Student: The target is 2-amino-4-hydroxy-6-hydroxymethyldihydropteridine diphosphokinase from Candidatus Hakubella thermalkaliphila: MAKADREWCGYMAEVYIGLGSNMGDRENYLRRAVAELASRPGVRLLTCSSIYETSPVSPVEQGNYLNMVARIACDLVPLELLTVCEEIEELLGRKETPYVPLGPRPIDLDILLWEDLIYQSPELTIPHPYLTVRRFVLIPLLEIDKNLRLPGGDLLKSYLSELSLDDKVEFYANYDWVSIAHAP

The starting nanobody, numbered sequentially, is: EVQLQASGGGLVQAGGSLRLSCAASGRTFNINIMAWFRQAPGKEREFVTAIDWKGGNTSYTDSVKGRFTISRDNAKNTVYLEMNSLKPEDTAVYYCATYEFPGGRPSSLGLGANYWGQGTQVTVSS

Predicted complex (target, then binder):
């Protein structure tokens, strides 16, 4: 009983995915990305944050982002989930939209946090290196779980309180993404 | 620990051409993007052009499209900016910069570490 419960819990980890769009129909890109993610084998959508409108972090003049965070249950290994994220980005527009260095993008998916996992490879670092230095990441993360911690035990809210308020991070919309993602 | 050396600036008459180069040295294997910026007297530094190191895709600010061309030589860790049909408005100190992304991929979370070179002066006389 307890051993089977622990194996199942260890088989399905809770993972946080950052989603962002600042090109085209930004809200529609987010909706399609969440739906694609939720449909993938080994991934179950648990909850999503509100959507926030945020300032781009780039030297190239471009439009504001819509940013959000999804919490998923996942039985994939880190590089497999990265592949899923990359496939969704390709499917939704990166292939048909010319890549512009430093410019706007239709959709980005980023692995932010994976329970207490510390993972490092040339392709992927978990927790995400910019997790604690971006208000537009921390705000939706802490909307989902205000007591969220880094693998070392530090509270994420402590990092948010230390960041400058110069960047725009404004509430945009809130949807029931779990119901929307599973709609026929 | 990436060092950038920009060169090739000078004085040129309107309608003329110049070629800038920016050589990278030190720990260069993590470079994802190289870019040119410029700063005119009394103005803020502005983006001019960028090239992604791996795929060779380019971007340009509108005012230089069709006149400026960025290119790269990965073997020499060098980018070039070919500037044609120069206008007095192009007068500025030109700076090169490098950008690295976590995991080598673009992200809405923004840019990684960046490094800046010394500028090179371009003066376009009428």
């Amino acid at each position: 009983m307890a051993k089977a419960d622990r194996e199942w819990c260890g088989y399905m980890a809770e993972v946080y995915i950052g989603l962002g769009s600042n090109m085209g129909d930004r809200e529609n890109y987010l909706r399609r990305a969440v739906a694609e993610l939720a449909s993938r084998p080994g991934v179950r959508l648990l909850t999503c944050s509100s959507i926030y409108e945020t300032s781009p972090v780039s030297p190239v003049e471009q439009g504001n982002y819509l940013n959000m965070v999804a919490r998923i249950a996942c039985d994939l290994v880190p590089l497999e989930l990265l592949t899923v994220c990359e496939e969704i980005e390709e499917l939704l527009g990166r292939k048909e939209t010319p890549y512009v260095p430093l410019g706007p993008r239709p959709i980005d998916l980023d692995i932010l946090l994976w329970e207490d996992l510390i993972y490092q490879s040339p392709e992927l670092t978990i927790p995400h290196p910019y997790l604690t230095v971006r208000r537009f990441v921390l705000i939706p993360l802490l909307e989902i779980d205000k007591n969220l911690r880094l693998p070392g035990g530090d509270l994420l809210k402590s990092y948010l309180s230390e960041l400058s308020l110069d960047d725009k991070v404004e509430f945009y919309a809130n949807y029931d993404w779990v119901s929307i993602a599973h709609a026929p | 620990e990436v060092q950038l050396q920009a060169s090739g600036g000078g004085l040129v008459q309107a309608g003329g051409s110049l070629r800038l180069s920016c050589a990278a040295s030190g720990r260069t294997f993590n470079i994802n993007i190289m870019a040119w910026f410029r700063q005119a007297p009394g103005k803020e530094r502005e983006f001019v052009t960028a090239i992604d190191w791996k795929g060779g895709n380019t971007s340009y600010t509108d005012s230089v499209k069709g006149r400026f061309t960025i290119s790269r030589d990965n073997a020499k860790n060098t980018v070039y900016l070919e500037m044609n049909s120069l206008k007095p408005e192009d007068t500025a100190v030109y700076y090169c910069a490098t950008y690295e992304f976590p995991g080598g991929r673009p992200s809405s979370l923004g840019l990684g570490a960046n490094y800046w070179g010394q500028g090179t002066q371009v003066t376009v006389s009428s």

Tutor: All structures and binding effects here are computed, not measured.

Student: Binder Ile33 touches target Pro101 and Leu102; binder Pro102 meets target His128, Pro129 and Tyr130. Does I33F with P102G compromise binding?

Tutor: Yes, severely, in the prediction. No reliable pose emerges. Phenylalanine may crowd its site, or glycine may loosen CDR3.

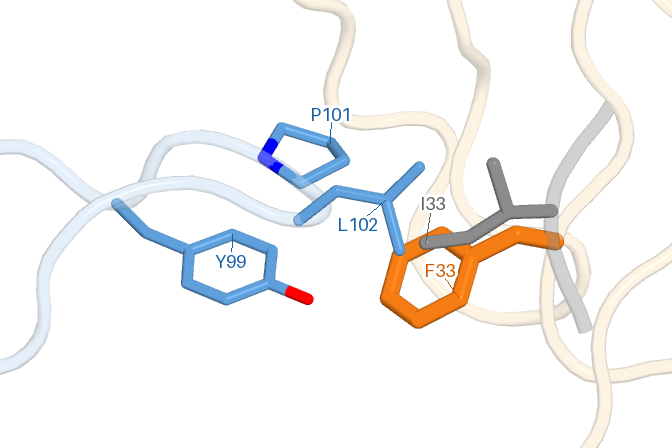
I33F beside target Tyr99, Pro101 and Leu102, with old side chains gray, new ones orange and target residues blue. These views use one predicted model apiece and draw its polar contacts as dashes; some don't hold up in repeat predictions, and the text doesn't count them.

Student: Binder Asn57 touches target Tyr99; Ser107 hydrogen-bonds to target Arg105 and Asp110. Is N57Y with S107H harmful or helpful?

Tutor: Harmful, the model suggests. Tyr57 adds target Pro101 and His107 reaches target Tyr130, but the bond to Asp110 disappears, a plausible cost.

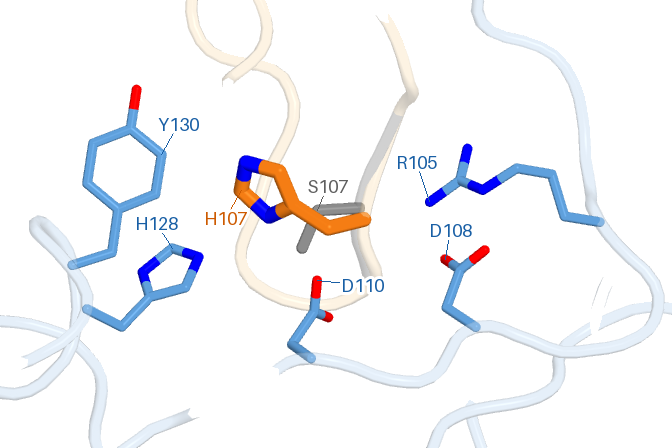
S107H near target Arg105, Asp110 and Tyr130.

Student: Would N57Y with S107E, at those same sites, leave binding unaffected?

Tutor: No, predicted binding drops. Glu107 touches target Tyr130 but loses both of serine's bonds. Target Asp110 may repel it, though N57Y could contribute to both setbacks.

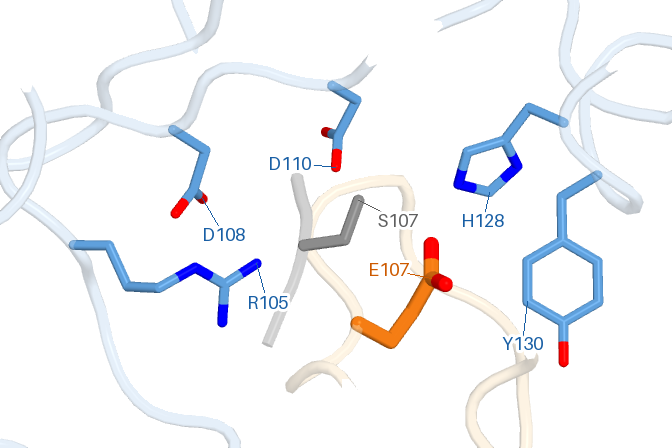
S107E near target Arg105, Asp110 and Tyr130.

Student: Binder Ala50 grazes target Pro101 and Leu102, and Thr58 grazes Pro101. Does the A50V, T58V mutant lose affinity?

Tutor: Yes, predicted affinity falls. Val50 fits closer against both residues, but binder Ser59 loses its hydrogen bond to target Pro101's backbone. Added bulk may nudge that loop.

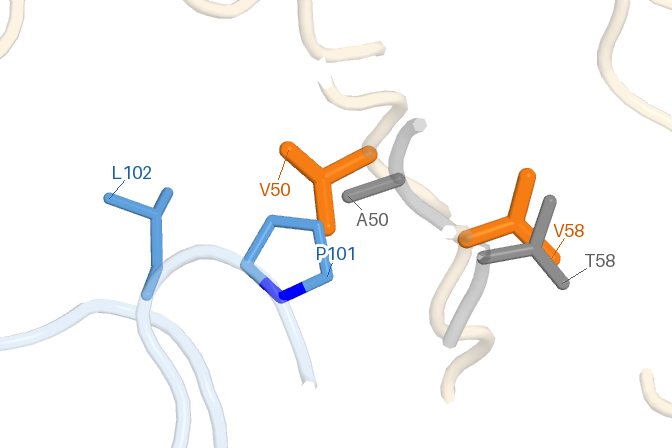
A50V and T58V beside target Pro101 and Leu102.

Student: Binder Asp52 touches target Tyr99 and Pro101, and Leu111 touches target Leu102. Binder Leu109 lies among target Asp110, Leu112, His128, Tyr130 and Val137, its backbone bonded to Arg134. Summarise the consequence of D52N, L109R and L111E.

Tutor: Greatly reduced predicted binding, without a credible pose. Putting charges into largely hydrophobic sites is the likely problem.

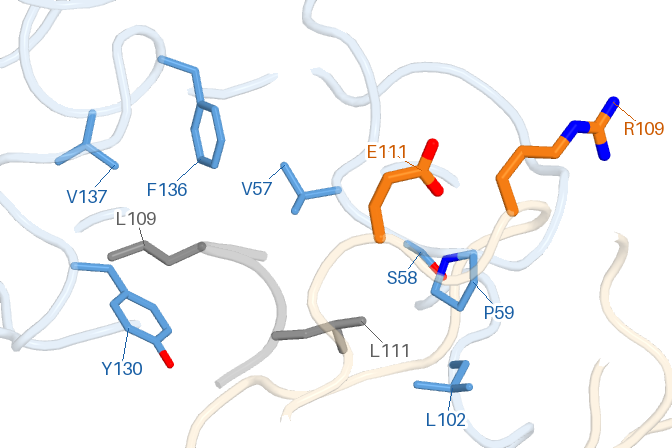
L109R and L111E overlaid on the earlier pose, near target Leu102, Tyr130 and Val137.

Student: Back to binder Thr58, skimming target Pro101, and Ser107, bonded to target Arg105 and Asp110. T58D with S107I would impair recognition. True?

Tutor: True, as modelled. Ile107 contacts target Asp110, His128, Tyr130 and Phe136, but serine's bonds vanish and the pose shifts. A small hydroxyl may suit this spot better.

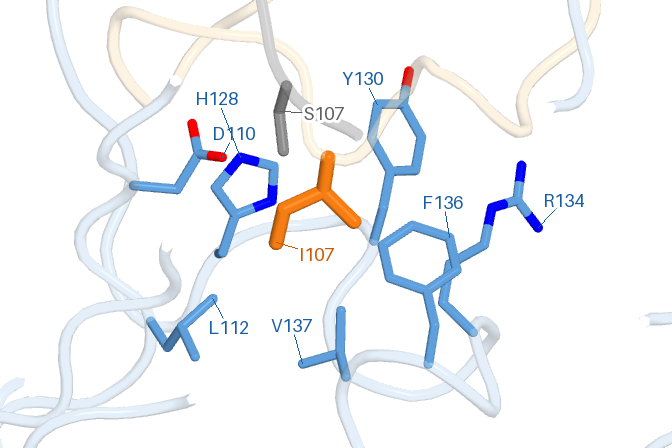
S107I near target Asp110, His128 and Phe136, with the old binder overlaid on the new pose.

Student: Binder Ile51 brushes target Pro101; Ser108 touches target Tyr65 and bonds through its backbone to Asp108. Tell me if I51S with S108P compromises binding.

Tutor: Predicted binding suffers badly, and no dependable pose appears. Proline lacks a backbone hydrogen to donate, while losing Ile51 could weaken the nanobody's core.

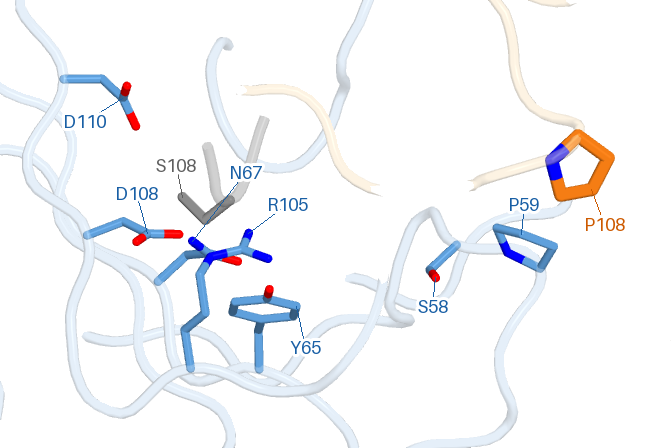
S108P overlaid on the earlier pose, near target Tyr65 and Asp108.

Student: Binder Asp52 meets target Tyr99 and Pro101, and Leu111 meets target Leu102. Is D52E with L111F harmful or helpful?

Tutor: Helpful, by prediction. Glu52 keeps Tyr99, while Phe111 reaches target His128 and Tyr130. Aromatic packing may explain the gain, though either edit could be responsible. Both enter the parent sequence.

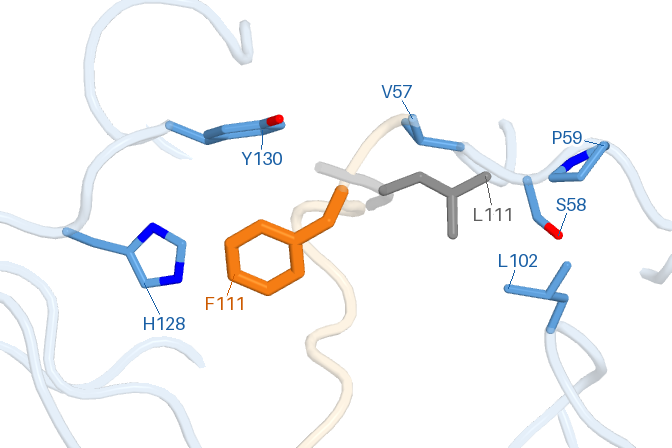
L111F near target Leu102, His128 and Tyr130.

Student: Binder Phe29 and Asn32 make no lasting contact; Gly112's backbone bonds to target Tyr130. Would F29S, N32D and G112D leave binding unaffected?

Tutor: No, predicted binding rises. Asp112 forms a salt bridge with target Arg134, a likely but unisolated cause; Ser29 and Asp32 still make no steady contact. Binder Phe111 now sits by target Val57, Ser58 and Leu102. All three edits join the parent sequence.

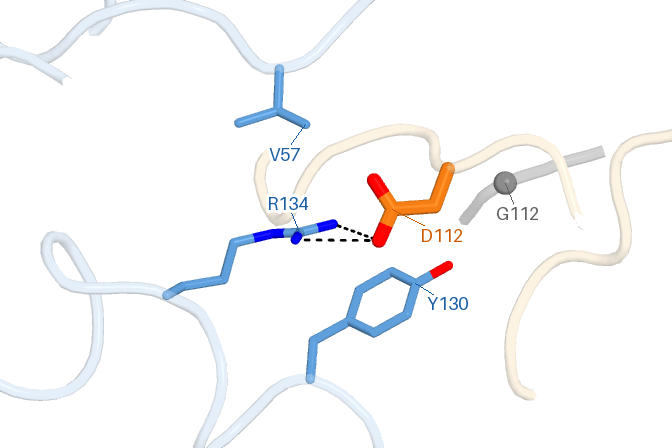
G112D near target Val57, Tyr130 and Arg134.

Student: Binder Thr58 skims target Pro101, and Gly110 skims target Val57, Tyr130 and Arg134. Does the T58L, G110A mutant lose affinity?

Tutor: Yes, predicted affinity plunges. Leu58 stays peripheral. Ala110 presses against Tyr130, while binder Tyr99, Phe101 and Pro102 lose contacts. Even a methyl group may displace CDR3.

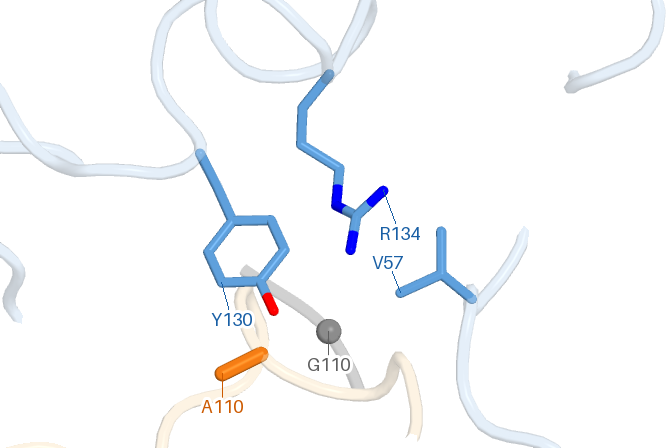
G110A near target Val57, Tyr130 and Arg134.

Student: Binder Tyr99 touches target Pro59 and Leu102, Glu100 grazes target Tyr130, and Pro106 rests against target Arg105 with a backbone bond. What follows from Y99F, E100A and P106T?

Tutor: Much weaker predicted binding. Phe99 and Ala100 keep those contacts, and Thr106 hydrogen-bonds to target Arg105. The contacts explain little; proline's rigidity may matter.

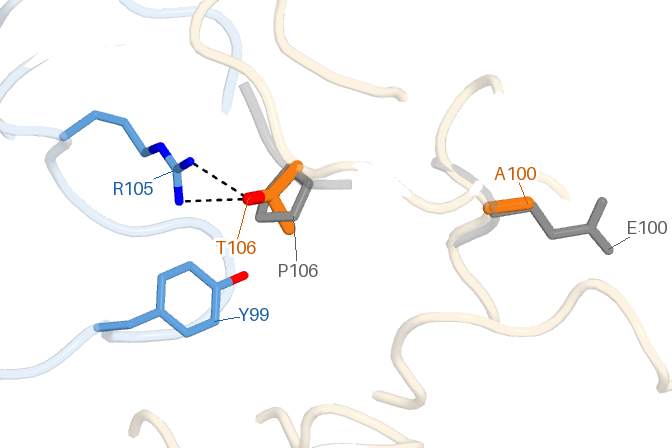
P106T and E100A, with target Tyr99 and Arg105.

Student: Binder Ile33 touches target Pro101 and Leu102; Phe111 touches target Ser58 and Leu102, bonding backbone to backbone with Val57. I33T with F111L would impair recognition. True?

Tutor: True, and sharply, in the model. Leu111 preserves those contacts, but Thr33 hardly reaches its partners, suggesting lost hydrophobic packing.

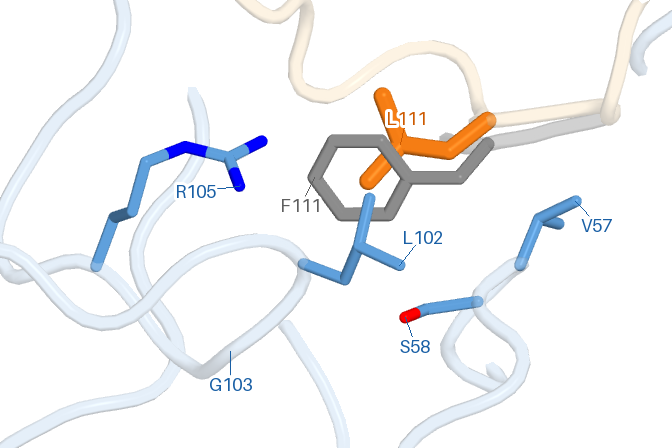
F111L near target Val57, Ser58 and Leu102.

Student: Binder Ser59 bonds to target Pro101's backbone; Leu109 touches target Asp110 and His128 and bonds to Arg134. Does S59T with L109N compromise binding?

Tutor: Heavily, the prediction says. Thr59 swaps its bond for contact with target Val100. Asn109 relocates, bonding to target Thr54, Ser55, Val57, Tyr65 and Asn67. These bonds apparently cannot replace the original fit.

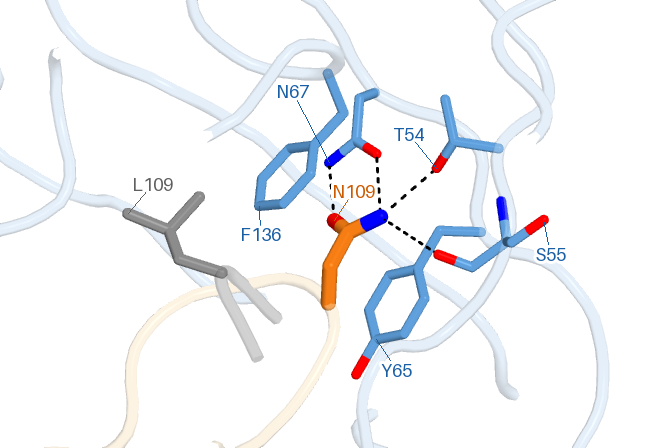
L109N near target Thr54, Ser55 and Asn67, with the old binder overlaid on the new pose.

Student: Binder Arg105 forms salt bridges with target Glu86, Glu89 and Asp110, touches Leu82 and bonds to target Leu109's backbone. Binder Gly110 brushes target Tyr130. Is R105S with G110S harmful or helpful?

Tutor: Very harmful, as computed. Ser105 only grazes Glu86, probably leaving the acidic patch unsatisfied. Ser110 meets Tyr130, and the same CDR3 contacts vanish as with alanine.

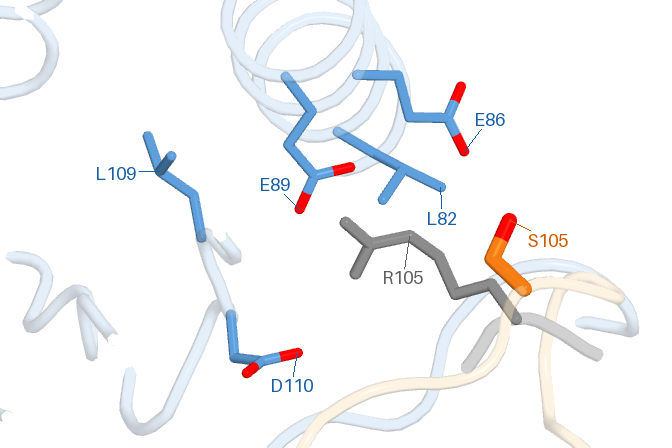
R105S near target Glu86, Glu89 and Asp110.

Student: Binder Gly103 skims target Pro122, Glu123 and Leu124; Ser108 touches target Gly20, Tyr65 and Asp108; Phe111 adjoins target Val57, Ser58 and Leu102. Would G103S, S108Y and F111L leave binding unaffected?

Tutor: No, predicted binding declines. Ser103 bonds to target Thr125's backbone and Tyr108 extends to target Leu19, Asn67 and Phe136, but Leu111 retains only Leu102. Tyrosine's bulk may unseat the loop.

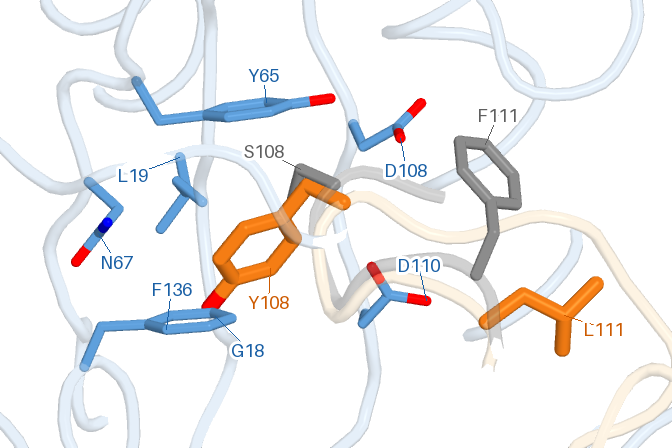
S108Y and F111L, with target Tyr65, Asn67 and Phe136.

Student: Binder Tyr99 touches target Pro59 and Leu102, and Asp112 pairs with target Arg134. Does the Y99W, D112K mutant lose affinity?

Tutor: Yes, the predicted loss is large. Trp99 keeps both partners, but Lys112 has only a backbone bond to target Tyr130. Reversing the charge beside Arg134 probably hurts.

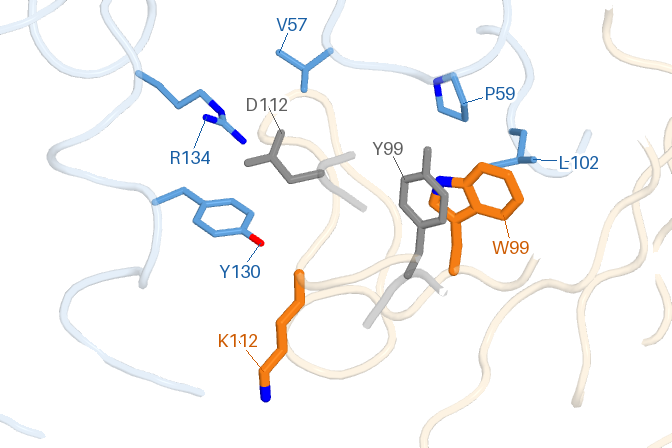
Y99W and D112K near target Pro59, Leu102 and Arg134.

Student: Binder Ile33 meets target Pro101 and Leu102; binder Pro102 meets target His128, Pro129 and Tyr130; Phe111 adjoins target Val57, Ser58 and Leu102. Summarise the effect of I33M, P102Y and F111R.

Tutor: Far weaker predicted binding. Met33 keeps its contacts, while Tyr102 loses His128. Arg111 bonds to target Gln62, Tyr65 and Gly103, but leaves Leu102 and approaches target Arg105, which may repel it.

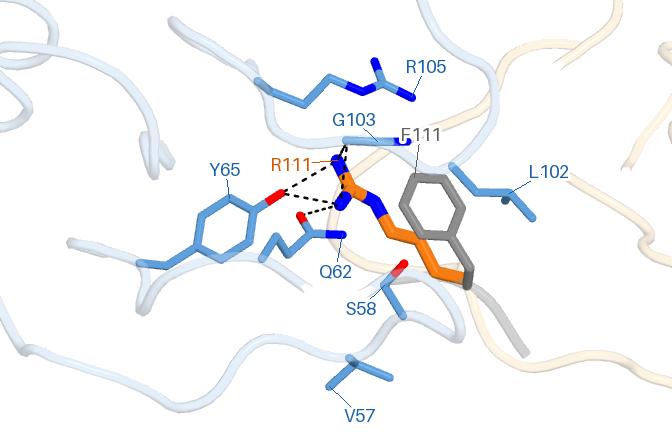
F111R near target Gln62, Tyr65 and Arg105.

Student: Which design is best overall?

Tutor: The parent sequence carrying F29S, N32D, D52E, L111F and G112D. It is predicted to bind far better than the start, with a confidently modelled interface: EVQLQASGGGLVQAGGSLRLSCAASGRTSNIDIMAWFRQAPGKEREFVTAIEWKGGNTSYTDSVKGRFTISRDNAKNTVYLEMNSLKPEDTAVYYCATYEFPGGRPSSLGFDANYWGQGTQVTVSS

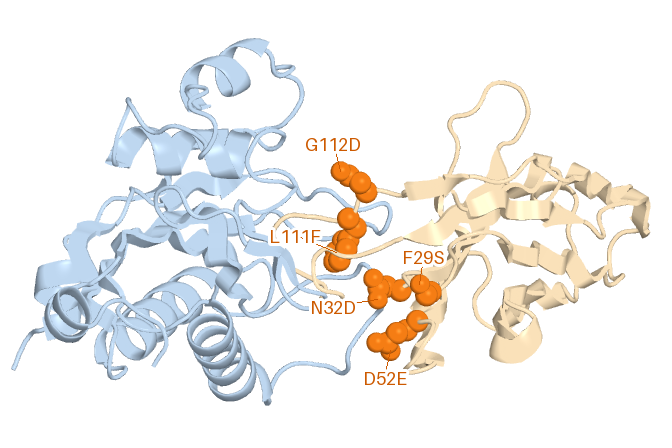
The final complex, target pale blue and binder pale orange, with changed side chains as orange spheres.

Student: What does this target want from a binder?

Tutor: The predictions favor charge pairing in CDR3: binder Arg105 against target Glu86, Glu89 and Asp110, and Asp112 against target Arg134. They favor hydrophobic packing from binder Ile33, Phe37, Phe47, Tyr99, Phe101 and Phe111 around target Pro59, Pro101 and Leu102, and from binder Pro102 and Leu109 near target His128. Binder Glu52 and Asn57 cover target Tyr99.

They also favor small hydrogen-bonding serines at binder positions 59, 107 and 108, proline at 106 and glycine at 110. Avoid polar replacements at 33 and 109, charges at 111, a positive charge at 112, and bulk added merely to gain contacts. Because the edits come in groups, each positional preference remains an inference.